The target is SsgA, a sporulation protein from Streptomyces; the sequence shown may be one domain of it.
Target sequence: MSIPVTLVETDPWPFTVLRCTAHLVRDQGPLAPFGLSLRYSVHDPFAVRVLLEAGTAAVTWTLSRDLLLRSLLGRDGMGDVAAWPVARGLGADVVQVRLGPPGGGAVIEIAHDVLSRWLEVTRRLSPVGEESRHIDWDAVTRVLLDADTG
The binder is a small helical protein of 93 residues, and this is the first parent sequence.
Starting binder: MDRFEEYYRRLLEALREANRSSKDDDRPISEEDIEDLARFFVETREEIERDGIDKGDLIEYFLAYWIMNHSYSLEDLLNSPVVKAIVKFIENL

Structure prediction before any mutation:
């Protein structure tokens, strides 16, 4: 158990984590940086788990990997999640992500190239279009029907 | 006797019941979504009759469709009363 945190490839199911500093986009006041983690696992191959850390508090969101991939090129999303690229030039491009309902959610930003490179790592773990290979659909069906638990 | 109308009606009834069971935070499924699902199942039933696709394959196809277009996450899919109602609908076809 001494180094399981540093040995991503020794887990029976590979995963990857991006840790970075993110910023809240505000109308007024200085931007406050906070810790952001994105996690992708082949055990949940359509999803990215987003962890936002401020002090001792942590908030988790689950986002579509496809939404994040599309957000590198244009606006995507609906409901409580939307994401879009913002061109700033000189390697300063970002993706902005709204978490929460329109007009009431928080908007965060992540460096475009950082997110893009990390999403490419996730595609090497599970290529787009091959996600279903990692899912035992019979087991999922049994859980949904409760047949195996009755 | 229109199969689309039969499926639409049965789905509408099943999903109204599932929506009553849902927590307040769940989004209700729209009538457009129900229409799309009914059309999907009519088309899939025709493929079953022509090509012999079984109910397990239909459920898998629906679940893959749903996760790609609505839930994205296995955790959300497994906890959705709407998904459970639709899978039960397919099993009773």

The binder covers a mostly greasy patch of the target. Its helix 3 lays I59, E60 and L63 against the target helix that carries W137, T141 and L144, while I67 and M68 reach the target's F46. Y72, in the loop that follows, touches S64 of the target. On helix 4, L74 meets D44 and I135, E75 forms a salt bridge with R49, and L78 sits among V140, V143 and L144. On helix 5, V83, K84, V87 and E91 line up along the target's L144 and L145. Every structure and every verdict below is a computed estimate of interface quality, and no experiment stands behind any of them.

The first variant carries M68->R. M68 sits on helix 3 of the binder, where its side chain rests against the target's F46. The prediction for M68->R is a binder likely tighter than the parent sequence, so R68 is carried forward. R68 keeps the contact with F46 and adds salt bridges to the target's D66 and E131. The likely reason is charge: a positive side chain suits a spot with two acids nearby.

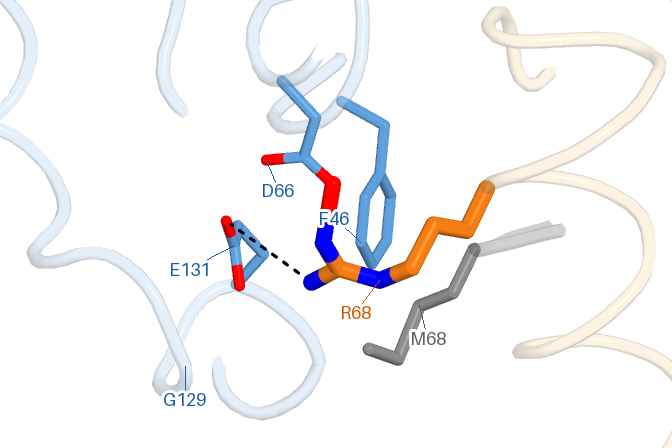
M68->R in close-up, with the old side chain in gray, the new one in orange and the target's F46, D66, G129 and E131 in blue. Dashes in these pictures mark polar contacts in a single prediction; the text follows the consensus of the predictions, so the two can differ.

Next come two replacements on helix 5, V87->H and K88->R. V87 lies against the target's L145, and K88 makes only marginal contact with the same leucine. With V87->H and K88->R, the binder is expected to bind far less tightly, and the parent sequence stays. The model cannot place this variant reliably, so its contacts can't be read. Histidine is more polar than valine and may suit the greasy L145 poorly, but the pair was tried together and neither replacement can be blamed alone.

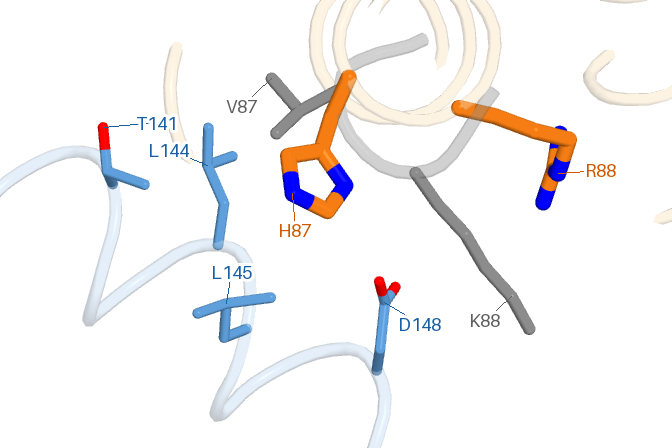
V87->H and K88->R near the target's T141, L144, L145 and D148.

The next variant pairs L63->M with A64->L on helix 3. L63 covers W137 and L144 of the target; its neighbor A64 only grazes S132 and W137. Together, L63->M and A64->L make predicted binding essentially no different, and the parent sequence is kept. M63 holds both of the old contacts, and L64 reaches F46 and W137. Elsewhere, L78 loses V140 and V143, while E32 gains M78 and G79. These gains and losses may roughly cancel.

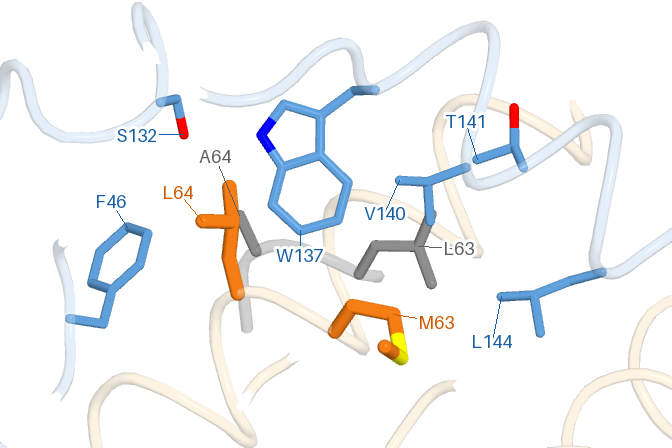
L63->M and A64->L beside the target's F46, S132, W137, V140, T141 and L144.

L77->F acts on helix 4, where L77 lies at the edge of contact with the target's W137, V140 and L144. Should L77->F be made, recognition of the target is predicted to deteriorate, so L77 remains. F77 does settle against L144, but K84 gives up its own contact with that residue. K88 gains a salt bridge to D148, which doesn't rescue the prediction. Phenylalanine is bulkier than leucine, and the extra size may be hard to fit here.

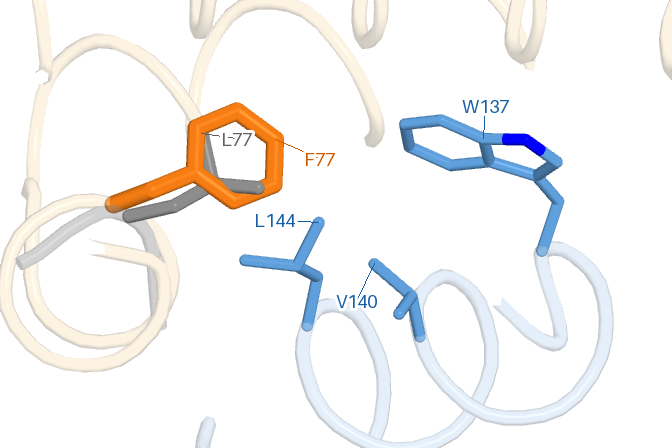
L77->F with the target's W137, V140 and L144.

L74->K is also on helix 4. L74 touches D44 and I135 of the target, and its backbone hydrogen-bonds to D44. Seemingly, the L74->K variant's predicted affinity for the target, compared with that of the parent sequence, is much lower, and L74 stays. K74 keeps the backbone bond and the contact with D44, and its side chain gains a hydrogen bond to the backbone of H43. What disappears is the contact with I135. A charged side chain is probably a poor substitute for a greasy one beside isoleucine, even with an acid close by.

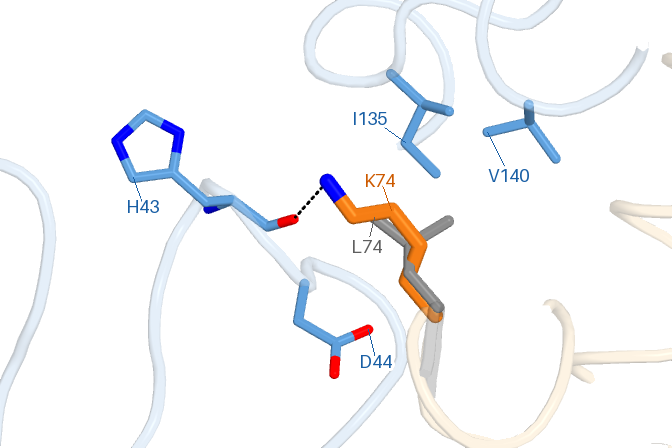
L74->K with the target's H43, D44, I135 and V140.

Two replacements at the end of helix 3 and just beyond it come next: I67->L and S71->N. I67 lies against the target's F46, while S71, in the loop, has no steady contact with the target. Under I67->L and S71->N, the modelled interface becomes stronger, and both are carried forward. L67 still covers F46. N71 now touches L63 and V81 of the target, and its side chain hydrogen-bonds to the backbone of S64. E32, D33 and D36 on helix 2 also meet M78, though L74 loses I135. Asparagine's larger, polar side chain plausibly helps, but the two replacements can't be credited separately.

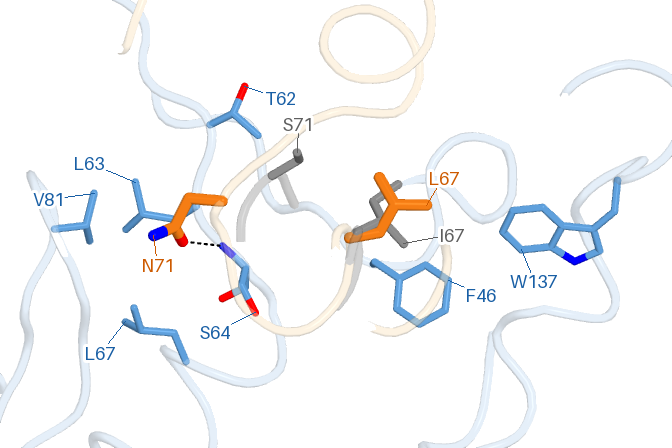
I67->L and S71->N, with the old binder laid onto the new pose, near the target's F46, T62, L63, S64, L67, V81 and W137.

The next variant combines L63->E and L78->N. In the binder, L63 covers the target's W137 and L144, and L78 nestles against V140, V143 and L144. The L63->E, L78->N variant is likely a far looser binder than the parent sequence, which therefore stands. No reliable placement emerges, so there are no new contacts to discuss. The probable reason is polarity: an acid and an amide replace two leucines that face a greasy surface. How the damage divides between them is unknown.

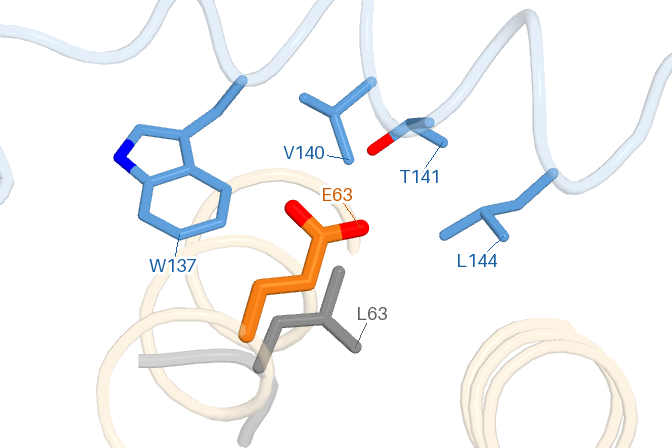
L63->E, laid onto the earlier design's pose, with the target's W137, V140, T141 and L144.

L63->Y takes up the same helix 3 position by itself, again starting from a leucine that touches the target's W137 and L144. With L63->Y, the binder is expected to bind less tightly, and L63 is retained. The whole pose shifts. Y63 turns up against D44 and F46, with a hydrogen bond to D44, and I59 moves onto W137 and L144. Meanwhile E32, D33 and D36 all let go of M78. Tyrosine is probably too large for leucine's place, and its new hydrogen bond doesn't make up for the rearrangement.

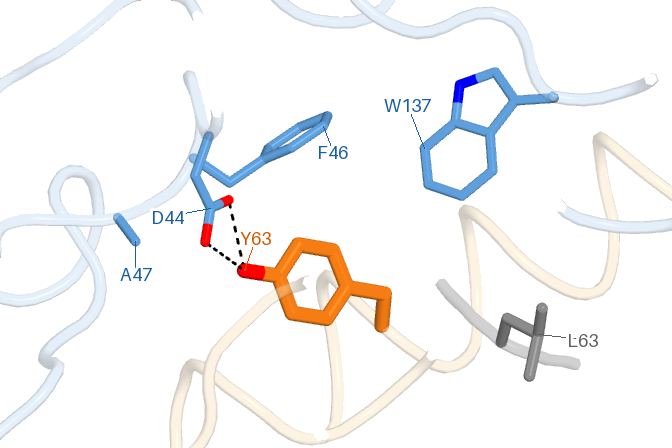
L63->Y, with the old binder laid onto the new pose, near the target's D44, F46, A47 and W137.

L67->Q and R68->Y change two neighbors on helix 3. L67 rests against the target's F46; R68 touches F46 and D66, and its backbone hydrogen-bonds to S64. L67->Q with R68->Y makes predicted binding far weaker, so the parent sequence is unchanged. Q67 still touches F46. Y68 keeps D66 and hydrogen-bonds to the target's R70, but loses F46 and the bond to S64, and helix 2 loses M78. Removing a positive charge from beside D66 is a likely contributor, though the polar Q67 may share the blame.

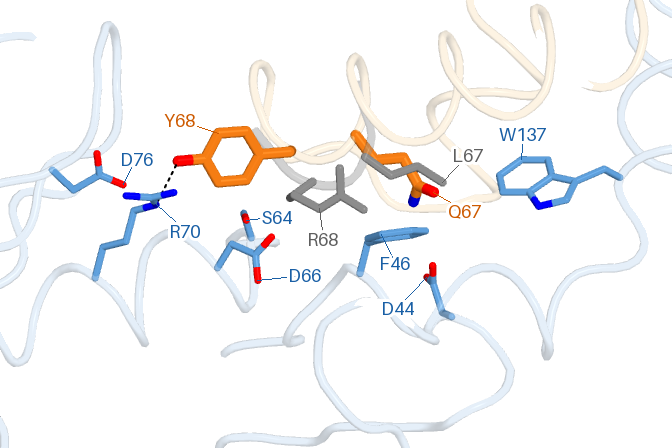
L67->Q and R68->Y with the target's D44, F46, S64, D66, R70, D76 and W137.

The next pair is E60->K and H70->L. E60, on helix 3, touches the target's W137 and hydrogen-bonds to it; H70, in the loop, touches M78. Should E60->K and H70->L be made, recognition of the target is predicted to continue nearly unaltered, and the parent sequence is kept. K60 still lies against W137 without the hydrogen bond, and L70 has no steady contact. K84 gains A147. The lost contacts appear to matter little, perhaps because W137 stays covered.

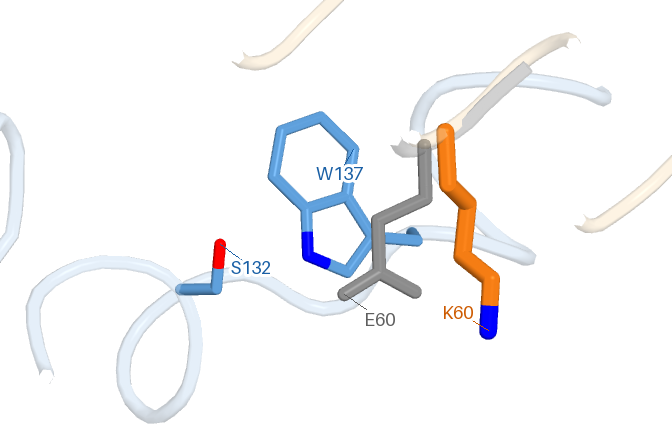
E60->K with the target's S132 and W137.

D33->E lies on helix 2, where D33 touches M78 of the target. Seemingly, the D33->E variant's predicted affinity for the target, compared with that of the parent sequence, is higher, and E33 is carried forward. E33 keeps the same contact with M78, and N71 gains a side-chain hydrogen bond to that residue's backbone. Glutamate has the same charge as aspartate and a slightly longer side chain, but these contacts don't fully explain the gain.

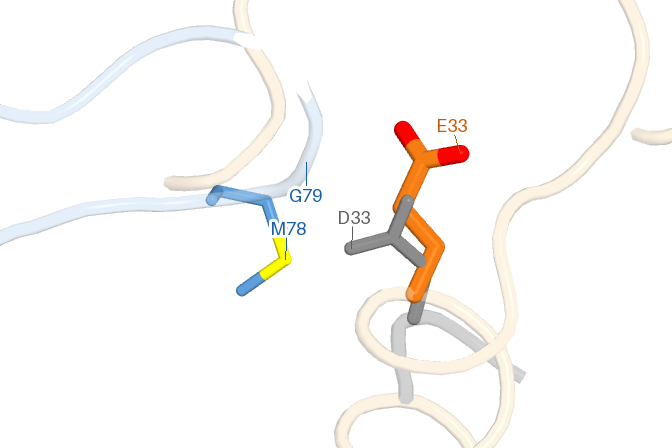
D33->E with the target's M78 and G79.

L63->M and A64->E fall side by side on helix 3. L63 covers the target's W137 and L144, and A64 touches W137. Under L63->M and A64->E, the interface with the target is expected to become weaker, so neither is kept. M63 holds both of its contacts. E64 shifts to F46 and comes near E131, while L78 loses V140 and V143 and N71 loses its bond to M78. Two like charges close together may contribute, but this pair alone can't show which replacement is at fault.

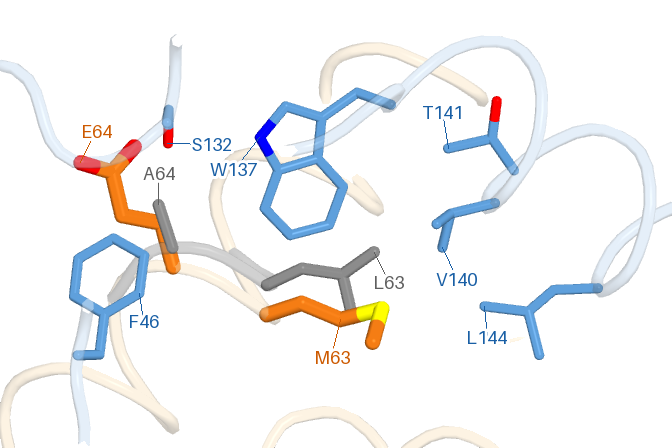
L63->M and A64->E with the target's F46, S132, W137, V140, T141 and L144.

A64->E now stands alone, with L63 in place. As before, A64 touches the target's W137. The A64->E variant is likely on par with the parent sequence, which remains as it is. E64 touches F46 and W137 and hydrogen-bonds to S132. Since A64->E is tolerated by itself, the weaker prediction for the pair probably involves L63->M, either directly or through the combination.

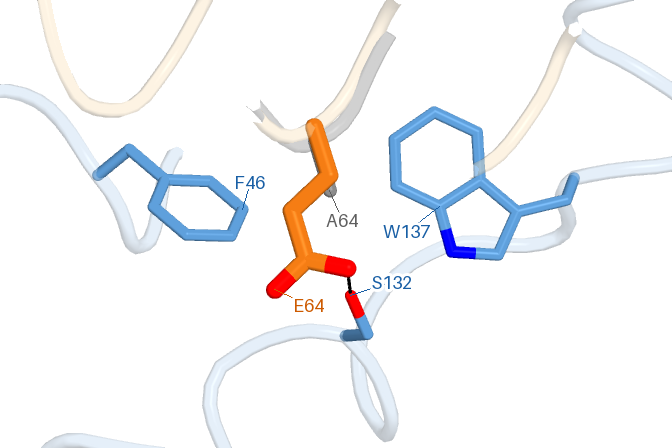
A64->E with the target's F46, S132 and W137.

E91->K reverses a charge near the end of helix 5, where E91 lies against the target's L145. With E91->K, the binder is expected to bind about as tightly, and E91 stays. K91 touches the same leucine. An uncharged partner gives little reason to prefer one sign of charge over the other.

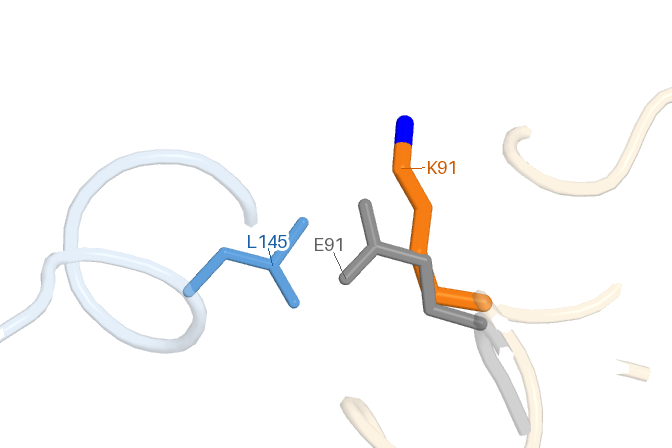
E91->K with the target's L145.

E60->K appears again, this time with D76->E on helix 4. E60 touches and hydrogen-bonds to the target's W137, whereas D76 only skims T62. E60->K with D76->E makes predicted binding essentially no different, and the parent sequence is kept. K60 retains W137 but not the hydrogen bond, and E76 has the same slight contact with T62. As with the earlier E60->K pair, contact with W137 seems to be enough here.

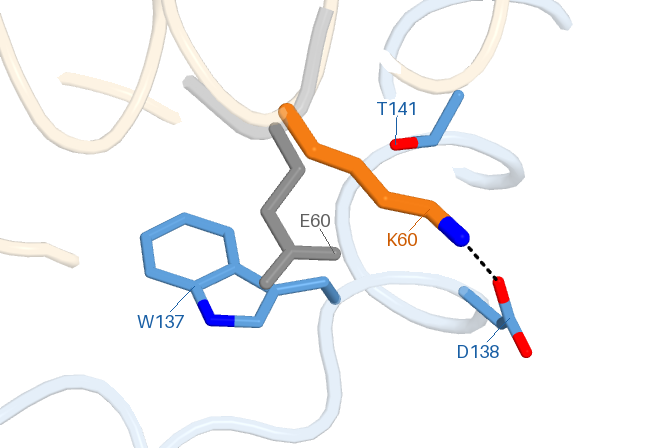
E60->K with the target's W137, D138 and T141.

R68->L is joined by V87->F. R68 touches the target's F46 and D66, forms salt bridges with D66 and E131, and hydrogen-bonds to S64 through its backbone. V87, on helix 5, covers L144 and L145. Should R68->L and V87->F be made, recognition of the target is predicted to deteriorate badly, so both originals stay. L68 keeps its backbone bond and its contacts with F46 and D66, but the salt bridges are gone. F87 keeps L144 and loses L145. Elsewhere, L63 loses L144, L67 loses W137, and N71 loses its bond to M78. The missing positive charge is a likely factor, with the bulkier F87 a possible second.

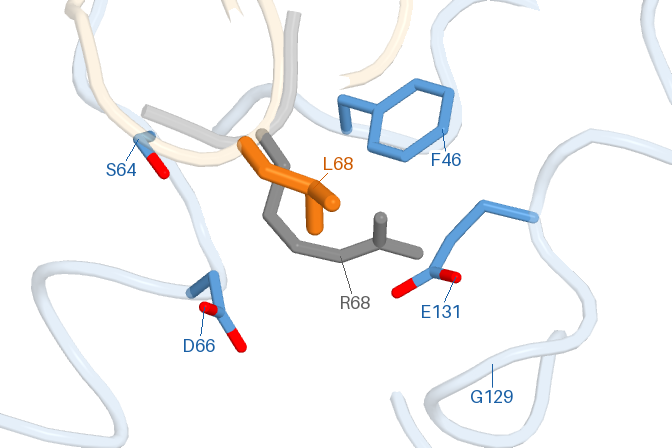
R68->L with the target's F46, S64, D66, G129 and E131.

Y65->W changes one large aromatic side chain into another on helix 3, at a position with no steady contact with the target. Seemingly, the Y65->W variant's predicted affinity for the target, compared with that of the parent sequence, is about the same, and Y65 stays. W65 makes no steady contact either, which fits the flat result.

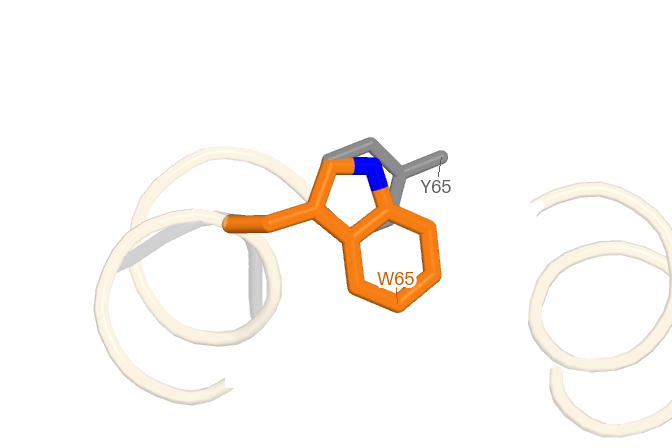
Y65->W, with no target residue close enough to be drawn.

The best predicted design is therefore the parent sequence that carries D33->E, I67->L, M68->R and S71->N. It is predicted to bind far better than the starting binder.
Final binder: MDRFEEYYRRLLEALREANRSSKDDDRPISEEEIEDLARFFVETREEIERDGIDKGDLIEYFLAYWLRNHNYSLEDLLNSPVVKAIVKFIENL

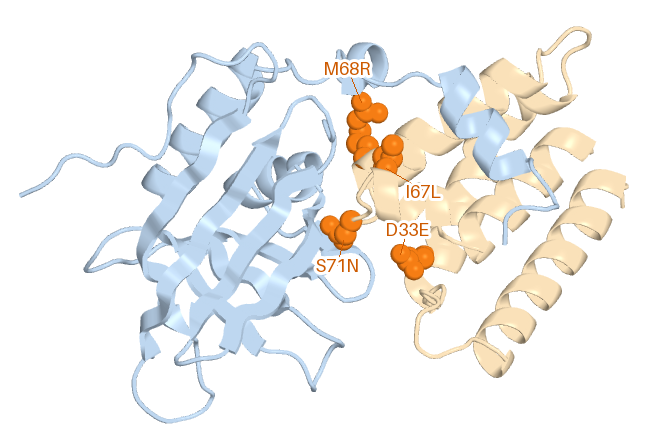
The whole final complex, with the target in pale blue, the binder in pale orange and the side chains that differ from the start as orange spheres.

What does this target want from a binder? Above all, the predictions favor greasy side chains of the right size along the target helix that runs from W137 to L145. Position 63 is best left as leucine: tyrosine alone weakens the prediction, glutamate fails badly in a pair, and methionine is level in one pair and worse in another. Leucine also looks right at 74, where lysine alone is very costly, and at 77, where phenylalanine is too. Leucine at 78 and valine at 87 are sensible to keep, although their replacements were only tried in company.

Beside the target's D66 and E131, the predictions favor a positive charge. Arginine at 68 improves on methionine by itself, and both variants that remove it fall far behind, each with a second replacement involved. Near S64 and M78, asparagine at 71 offers useful hydrogen bonds, and leucine at 67 keeps F46 covered, but those two arrived together and share the credit. Glutamate at 33 is favored over aspartate for reasons the contacts leave partly open.

Other positions are forgiving. Position 64 accepts glutamate, 91 accepts lysine and 65 accepts tryptophan, each with little predicted change, and lysine at 60 is level in both of its pairs. What the predictions advise against is placing polar or charged side chains where leucines meet the greasy helix, forcing in larger rings there, or giving up the positive charge beside the two acids.